Editing a nanobody against zebrafish NUDT18

A lone tryptophan, set in a loop just beyond a helical lysine and arginine, marked the binding site on the zebrafish 8-oxo-dGDP phosphatase NUDT18. All structures and binding effects here were computed, not measured.

Target sequence: MDSQSSILEENLEKILRGEGLEFDSVAEQVDPVTLRKNVCYIVGAVIFNSKEEVLMVQEAKRECYGRWYLPAGRMEECESILEALQREVREEAGIDCQPITLLLVQEQGPRWVRFIFLAEETGGSLKTTAEADDESLQAHWWDRKSPLPLRAHDILSLIDAGLKYRRNPWFPVTQPVDFPCHVVCQRLFLTFISSRADADDRLWLLMSNNNTSHHPRLPIVVSFRTYISKAVSKLIEDCMPSSYISVHIRGILGVQHNGRIPGKTDGICFNTLVLLENTEEGAEIGSPPSLETDCYRWQEVTNQGLKAKIIERIKDGSVLPFQSL

Starting nanobody, numbered sequentially along the chain: QVQLQESGGGLVQAGGSLRLSCTTSGFTFSYYAFSWFRQAPGEEREFVGAISGSGGYTDYADSVKGRFTISRDNAKNTFYLQMNSLKTEDTAVYYCAKDIFGYSYSLTDSYFDYWGQGTQVTVSS

Co-folded model of the target and the binder:
């Protein structure tokens, strides 16, 4: 079989499994982001004990002194997202933890991203008031019912997401993978499906035509100046007739980050699942939208096993949600 | 244009049953998950249950588990909430909602892009 088709299919399988792909040449056209200079990454943890009580820390900062929140804090230079999570939980709560999965990615503009994890306790001891410092005053397990003065209510929906995951775990889990990236960007797993009552669904993926690589690649959009959803919408507006295209950002399949070289590998690549629908009246439903550029092309997925996996992911799969604040 | 419309609400005695429907249009129904929510007067909207695109996965709030069943008919672009063994605390306006993220693990309103107008369910003692 065609070796280029085999490479593409293997790469698509990796993304669907939550693995990563080497990030390449689009990077050379955009200045690298730098942690704590023009991007800020936050990690936060939802951790339950055997009684389904949630780990909480009492804030030491003046403006929220004595109020309670999830363990959370800023990533530091030269650490992975997972290392930052484990460090923050240890510093604020005294607890060692093992991350299970991302539950949510939150963004506030292109410069602020928060990663919310479900994690499990693996050791350590709750921080007591005798151990109070600038990070936190103490830590407790909260029964989620007793009155507790919260710093903010936003954590309630995060705790609920953790409980829902425990009832109905998704697989594969979504954890950041160790791949360098110099910008905040998205690799688009962008799909169009045509359905006919008397035939199997046909599936197309949008592929890049930039020819810097000798095999097909998924499009990459830089999110540096825009939110996740807006960057996707801009690509659609630039390359397709938008008056009859409905764009459905289904969520995140994976997160790539390395962080080892400050100012060079401080970026994040989100692998984002997108579904397009064509709402043009009278249009033949068997074809994807016309492209108004030669930068991209539609590639039909003809491998029946791979097509079935992608369609199942769209209909019944769980993907990591994101929230723009 | 995307639309969701609930129907089937009404007055019912405790211990009774009721079936709600949500009819949809403007998108390919089988590609999306849907949820039921409810809101009693003076309370925040609460999750009731969810169903995946194929119908293969369902989830329910603890307060209704075992009494309520969600189903879908992809040929009619409609999904349902069968409510059995109704209690007075089930009295609420019931909303159907379209999931943004396929089969979402969020229980919050922000994870749903389109909502119905609501249908009143009143359970009398």
């Amino acid at each position: 079989m065609d070796s280029q088709s085999s490479i593409l299919e293997e790469n698509l399988e990796k993304i669907l499994r939550g693995e990563g792909l080497e990030f390449d040449s689009v990077a050379e056209q955009v200045d690298p982001v730098t942690l704590r200079k023009n991007v800020c990454y936050i990690v936060g943890a939802v951790i339950f004990n055997s009684k389904e009580e949630v780990l909480m820390v009492q804030e030491a900062k003046r403006e929220c002194y004595g109020r309670w929140y999830l363990p959370a804090g800023r990533m530091e230079e030269c650490e992975s997202i997972l290392e930052a999570l484990q460090r923050e939980v240890r510093e604020e709560a005294g607890i060692d933890c093992q991350p299970i999965t991302l539950l949510l990615v939150q963004e506030q503009g292109p410069r602020w991203v928060r990663f919310i994890f479900l994690a499990e306790e693996t050791g350590g001891s709750l921080k007591t008031t005798a151990e109070a410092d600038d990070e936190s005053l103490q830590a407790h397990w909260w029964d989620r019912k007793s009155p507790l003065p919260l710093r903010a209510h936003d954590i309630l929906s995060l705790i609920d997401a953790g409980l829902k995951y425990r009832r109905n775990p998704w697989f594969p889990v979504t954890q950041p993978v160790d791949f360098p990236c110099h910008v905040v960007c998205q690799r688009l797993f962008l799909t169009f499906i045509s359905s006919r009552a008397d035939a199997d669904d046909r599936l197309w993926l949008l592929m890049s035509n930039n020819n810097t690589s000798h095999h097909p690649r998924l499009p990459i959009v830089v999110s540096f100046r825009t939110y996740i959803s807006k960057a996707v919408s801009k690509l659609i507006e630039d390359c397709m007739p938008s008056s009859y295209i409905s764009v459905h950002i289904r969520g995140i399949l994976g997160v790539q980050h390395n962080g080892r070289i400050p100012g060079k590998t401080d970026g994040i690549c989100f692998n984002t699942l997108v579904l397009l629908e064509n709402t043009e009246e009278g249009a033949e439903i068997g074809s994807p939208p016309s492209l108004e550029t030669d930068c991209y092309r539609w590639q039909e997925v003809t491998n029946q096993g791979l097509k079935a996996k992608i369609i199942e992911r769209i209909k019944d799969g769980s993907v990591l949600p994101f929230q723009s604040l | 244009q995307v639309q969701l419309q609930e129907s089937g609400g009404g007055l019912v005695q405790a211990g009774g049953s009721l079936r709600l429907s949500c009819t949809t249009s403007g998108f390919t129904f089988s590609y999306y998950a849907f949820s039921w929510f409810r809101q009693a007067p003076g309370e925040e909207r609460e999750f009731v249950g969810a169903i995946s695109g194929s119908g293969g996965y369902t989830d329910y709030a603890d307060s209704v588990k075992g009494r309520f069943t969600i189903s879908r008919d992809n040929a009619k672009n409609t999904f349902y909430l069968q409510m059995n063994s109704l209690k007075t605390e089930d009295t609420a306006v019931y909303y159907c909602a379209k999931d943004i993220f396929g089969y979402s693990y969020s229980l919050t309103d922000s994870y749903f892009d389109y909502w119905g107008q609501g249908t009143q369910v009143t359970v009398s003692s």

Initially, binder Y31 in CDR1 lay against target I193, L275, I314 and K315. CDR2 hydrogen-bonded to target K315 and D316, and binder Y105 in CDR3 met the tryptophan, W170. Each candidate was made from the parent, the best design so far.

1. S to L at position 104 and S to G at position 106 gave a far poorer predicted binder. Both CDR3 serines had only grazed target K164, yet the candidate had no reliable pose. Such light contacts did not explain the loss, and the parent stayed.

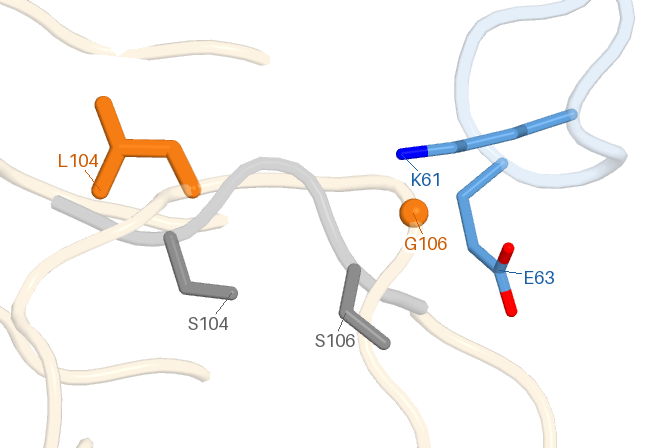
S to L at 104 and S to G at 106 near target K61 and E63, with the old binder overlaid on the new pose (old side chains gray, new orange, target blue). In every panel, a dashed line is a polar contact in that particular model; the text goes by what most predictions agree on, which may be fewer bonds.

2. F to R at position 27, Y to R at position 57 and D to E at position 109 made a better predicted binder, which became the parent. In CDR2, Y57 had rested on target D316, whereas R57 hydrogen-bonded to the backbone of target N168. Arginine's long, hydrogen-donating side chain plausibly suited that loop, although no edit was isolated. Binder R27 made only glancing contacts, and E109 no lasting ones.

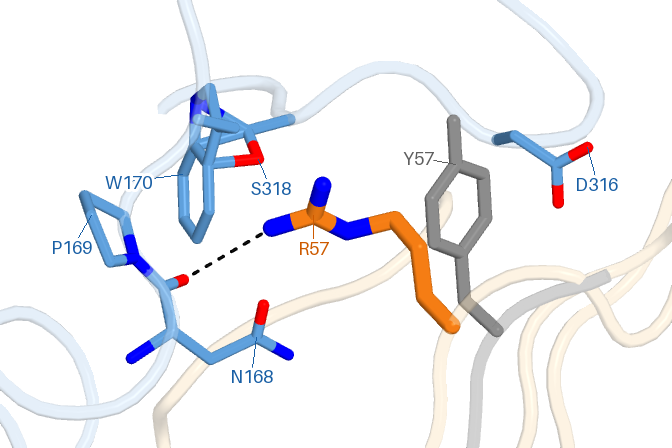
Y to R at 57, with target N168, P169, W170 and D316.

3. G to R at position 56 yielded a comparable predicted binder and was not kept. The CDR2 glycine had brushed target D316, while arginine formed salt bridges with both E312 and D316 on that helix. The cost of taking water from these charges may have offset their attraction.

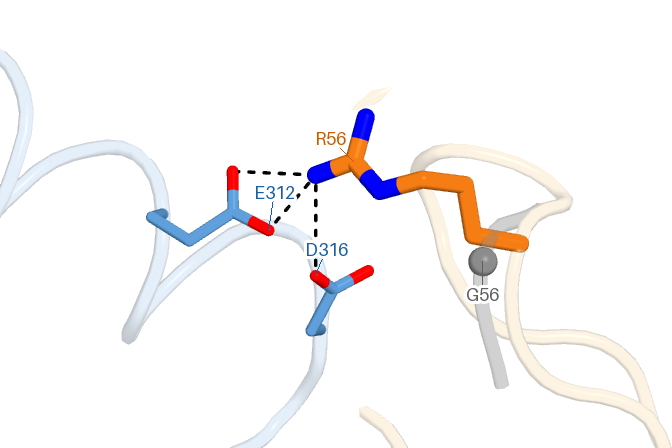
G to R at 56, with target E312 and D316.

4. With S to W at position 30 and Y to V at position 105, the candidate was a much poorer predicted binder and was dropped. The pose moved: binder W30 settled on target I193, L275, I314 and K315, while binder Y31 lost target I193 and D201. The smaller V105 kept target W170 and reached P321 but gave up A161, K164 and Y165. Either competition between the CDR1 rings or lost CDR3 packing could have been responsible.

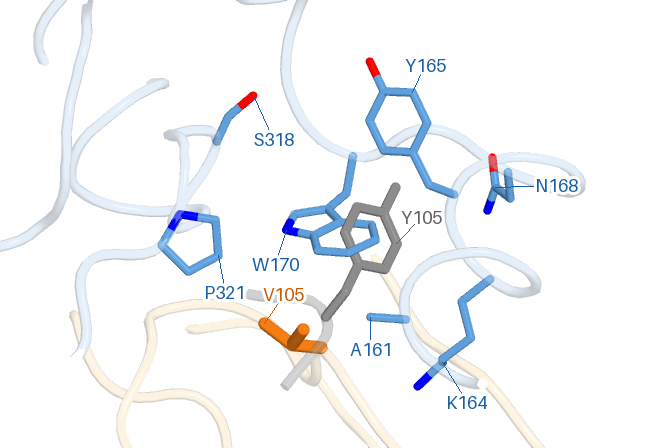
Y to V at 105, with target K164, Y165, W170 and P321.

5. F to W at position 101 produced a similar predicted binder, leaving the parent in place. The larger CDR3 ring traded target R250, P321 and F322 for I249. Binder S30 gained a hydrogen bond to target K315 while binder Y32 lost one to target H248, so gains and losses perhaps cancelled.

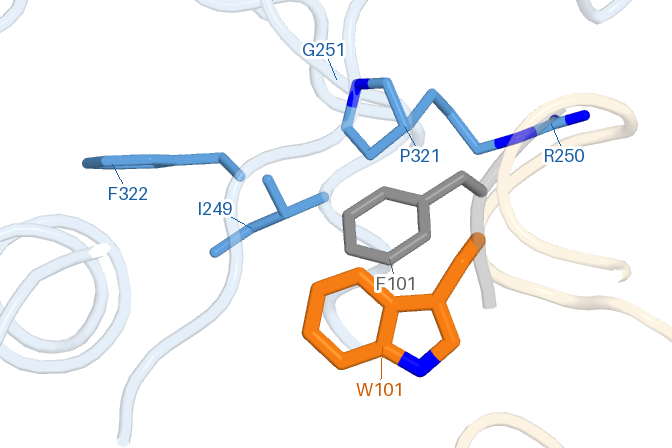
F to W at 101, with target I249, R250, P321 and F322.

6. R to Y at position 57 and F to Y at position 101 resulted in a far poorer predicted binder, and neither was retained. Binder Y57 still hydrogen-bonded to target N168, but no longer to its backbone. Binder Y101 exchanged packing against target R250, P321 and F322 for a hydrogen bond to the F322 backbone. The new bonds apparently did not repay the losses.

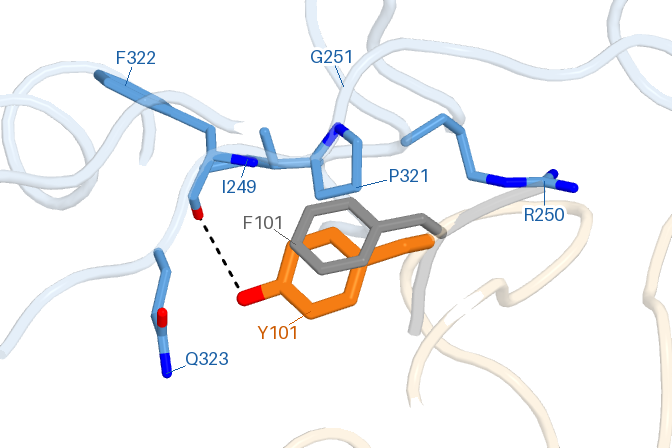
F to Y at 101, with target R250, P321 and F322.

7. F to M at position 34, S to G at position 106 and S to E at position 110 gave a roughly equivalent predicted binder, so the parent stood. Position 34 had no stable target contact either way. Binder G106 skimmed target K164, and position 110 moved its faint contact from target Q323 to S157, consistent with peripheral roles.

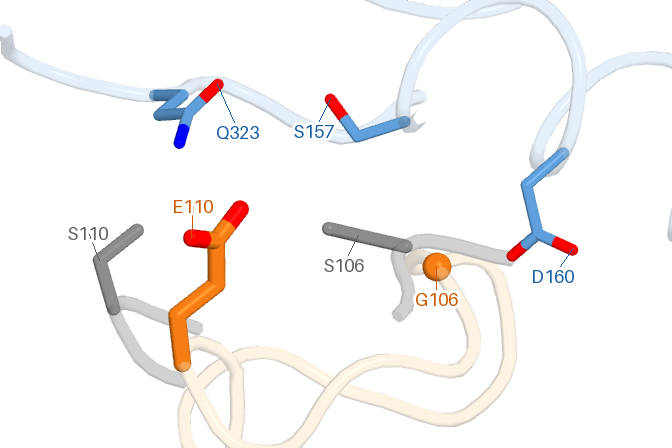
S to E at 110 and S to G at 106, with target S157, D160 and Q323.

8. G to R at position 56, S to G at position 106 and T to K at position 108 made a slightly better predicted binder, and all were carried forward. Binder R56 again paired with target E312 and D316, position 106 stayed clear of the target, and position 108 lost its packing on target S157. Since R56 alone had changed little, the small gain seemed to require at least one CDR3 edit.

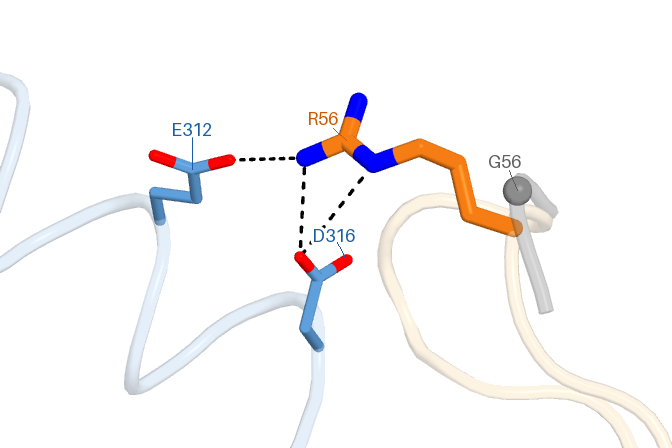
G to R at 56, beside target E312 and D316.

9. Y to D at position 31, R to H at position 56 and D to S at position 59 left a much poorer predicted binder, which was discarded. No dependable pose emerged. Binder Y31 had covered target I193, I311, I314 and K315 and hydrogen-bonded to D201, a largely nonpolar setting with one acid that probably suited aspartate badly. The other edits removed the salt-bridge partners of target E312, D316 and K164, so the cause could not be narrowed down.

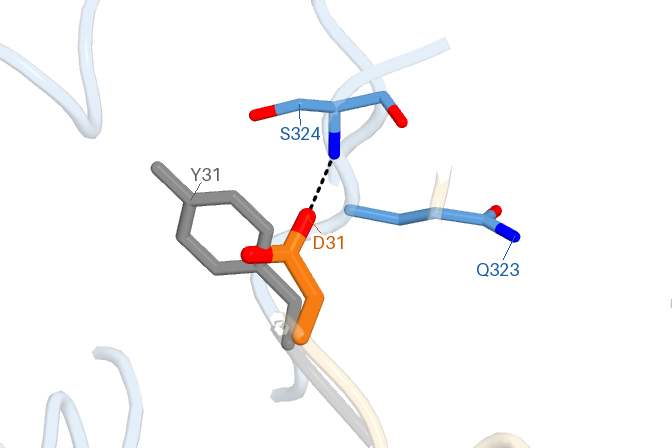
Y to D at 31 near target Q323 and S324, with the old binder overlaid on the new pose.

10. S to Y at position 54, I to W at position 100 and G to Y at position 102 produced a far poorer predicted binder and were set aside. Binder S54 had hydrogen-bonded to target K315 and D316, while binder I100 and G102 had lightly touched target R250. Three large rings may have crowded the interface, but the new pose was too uncertain to tell.

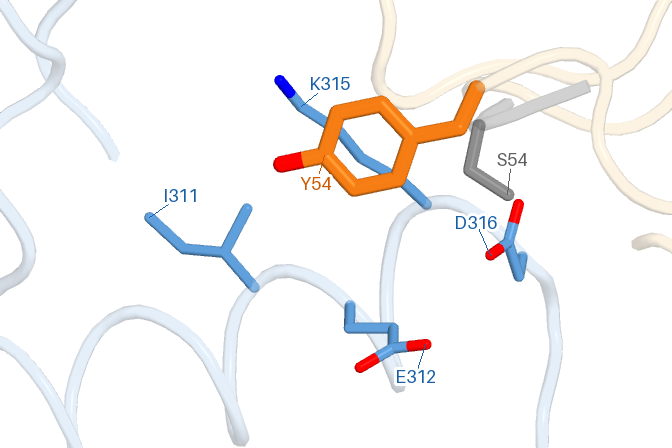
S to Y at 54, with target I311, E312, K315 and D316.

11. R to F at position 27, T to K at position 28, F to M at position 34 and S to E at position 110 gave a slightly better predicted binder, the next parent. Position 27 lost a salt bridge to target E284. Position 28 swapped a hydrogen bond to target E277 for faint contacts with I193, S195 and E277. The other two positions remained off the interface, and the contacts did not account for the gain.

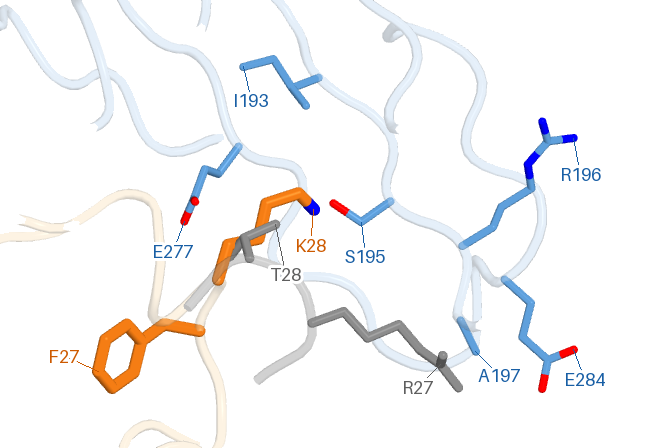
T to K at 28 and R to F at 27, with target I193, S195, E277 and E284.

12. After L to E at position 107 and K to T at position 108, the candidate was neither a better nor a poorer predicted binder and was not adopted. Binder L107 had grazed target S157, whereas E107 formed salt bridges with target K164 and R167. Position 108 held no persistent contact. As in candidate 3, complementary charges brought no clear benefit, perhaps because water competed for them.

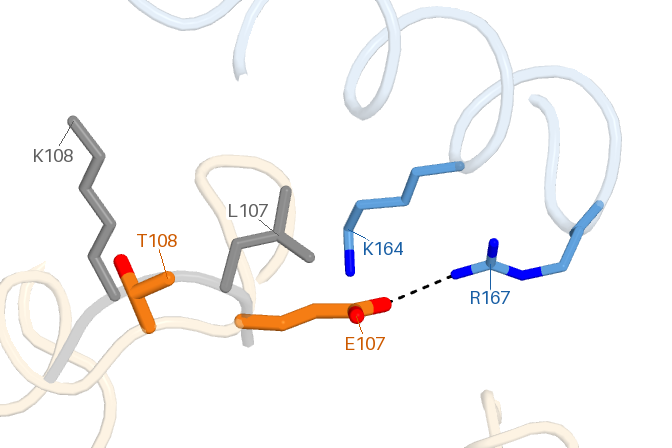
L to E at 107 and K to T at 108 near target K164 and R167, with the old binder overlaid on the new pose.

13. F to W at position 101 and K to T at position 108 made a poorer predicted binder, and the parent remained. Binder W101 kept its backbone hydrogen bond to target R250 and added packing against P321, F322 and Q323, while position 108 stayed unengaged. However, binder S54 lost its hold on target K315, and binder Y105 left target P321. Tryptophan, tolerated in candidate 5, may have disturbed other contacts in this parent.

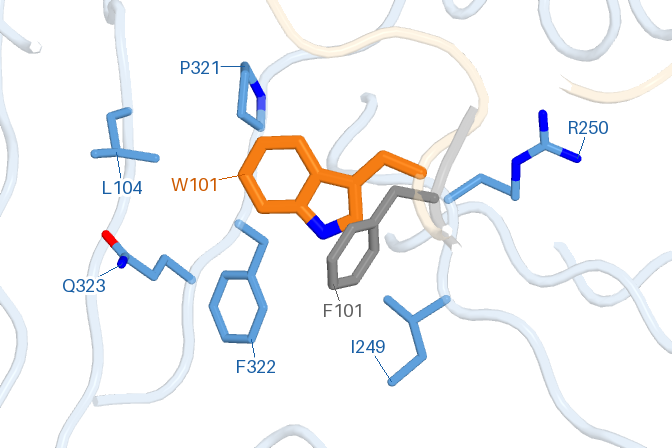
F to W at 101, with target R250, P321, F322 and Q323.

14. K to R at position 98, G to P at position 106 and E to D at position 109 yielded a better predicted binder that replaced the parent. Binder K98 had scarcely reached target H248, but R98 formed a salt bridge with target E277. Unlike the glycine, binder P106 rested against target L104, and it may also have stiffened CDR3. Position 109 stayed away from the target. The individual contributions were not separated.

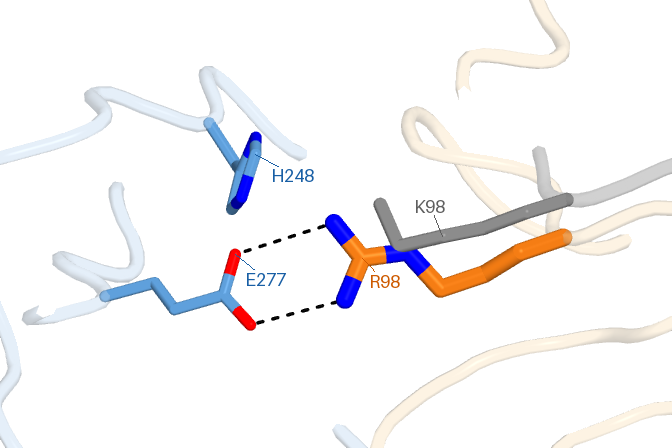
K to R at 98, with target H248 and E277.

15. K to T at position 108, alone, gave an essentially unchanged predicted binder and was not kept. Lysine had only brushed target Q323 and L325, and threonine made no lasting contact, suggesting that this side chain mattered little here.

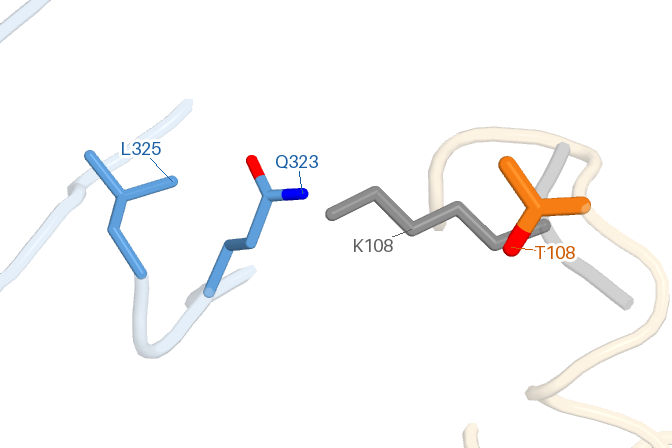
K to T at 108, with target Q323 and L325.

16. A to S at position 33, K to T at position 108 and E to S at position 110 made a slightly poorer predicted binder and were dropped. None of these positions engaged the target firmly before or after. The effect may have been indirect, as binder K28 lost its hydrogen bond to target S195 and binder S54 its packing on target K315.

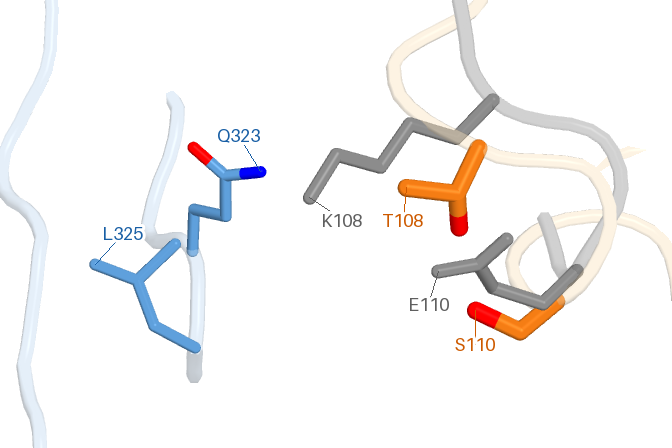
K to T at 108 and E to S at 110, with target Q323 and L325.

Candidate 14 was the best overall, a far better predicted binder than the start, with a confidently modelled interface. It differed from the start by K28, M34, R56, R57, R98, P106, K108 and E110.

Final sequence: QVQLQESGGGLVQAGGSLRLSCTTSGFKFSYYAMSWFRQAPGEEREFVGAISGSGRRTDYADSVKGRFTISRDNAKNTFYLQMNSLKTEDTAVYYCARDIFGYSYPLKDEYFDYWGQGTQVTVSS

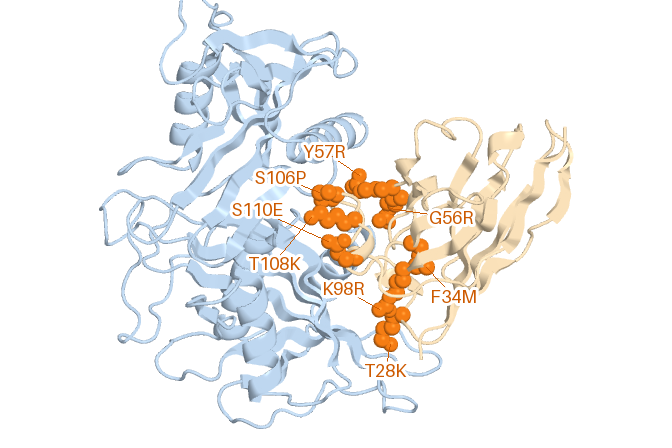
The final complex, with the target pale blue, the binder pale orange and side chains that differ from the start as orange spheres.

In CDR1, the predictions favored rings that could also hydrogen-bond: Y31 against target I193, I311, I314 and D201, and Y32 against target H248 and E277. In CDR2, they favored small residues at 52 to 54 beside target K315 and D316, with arginines at 56 and 57 reaching target E312 and the loop backbone near W170. In CDR3, they favored arginine at 98 for target E277, proline at 106 for target L104, and tyrosines at 103 and 105 flanking a small serine over target W170, P321 and F322.

The predictions disfavored combinations that put aspartate at binder position 31, added bulk at 30, 54, 100, 102 or 104, shrank 105, or placed tyrosines at both 57 and 101, although none of those edits was tested alone. Extra salt bridges by themselves did little for predicted binding, and tryptophan at 101 brought no gain.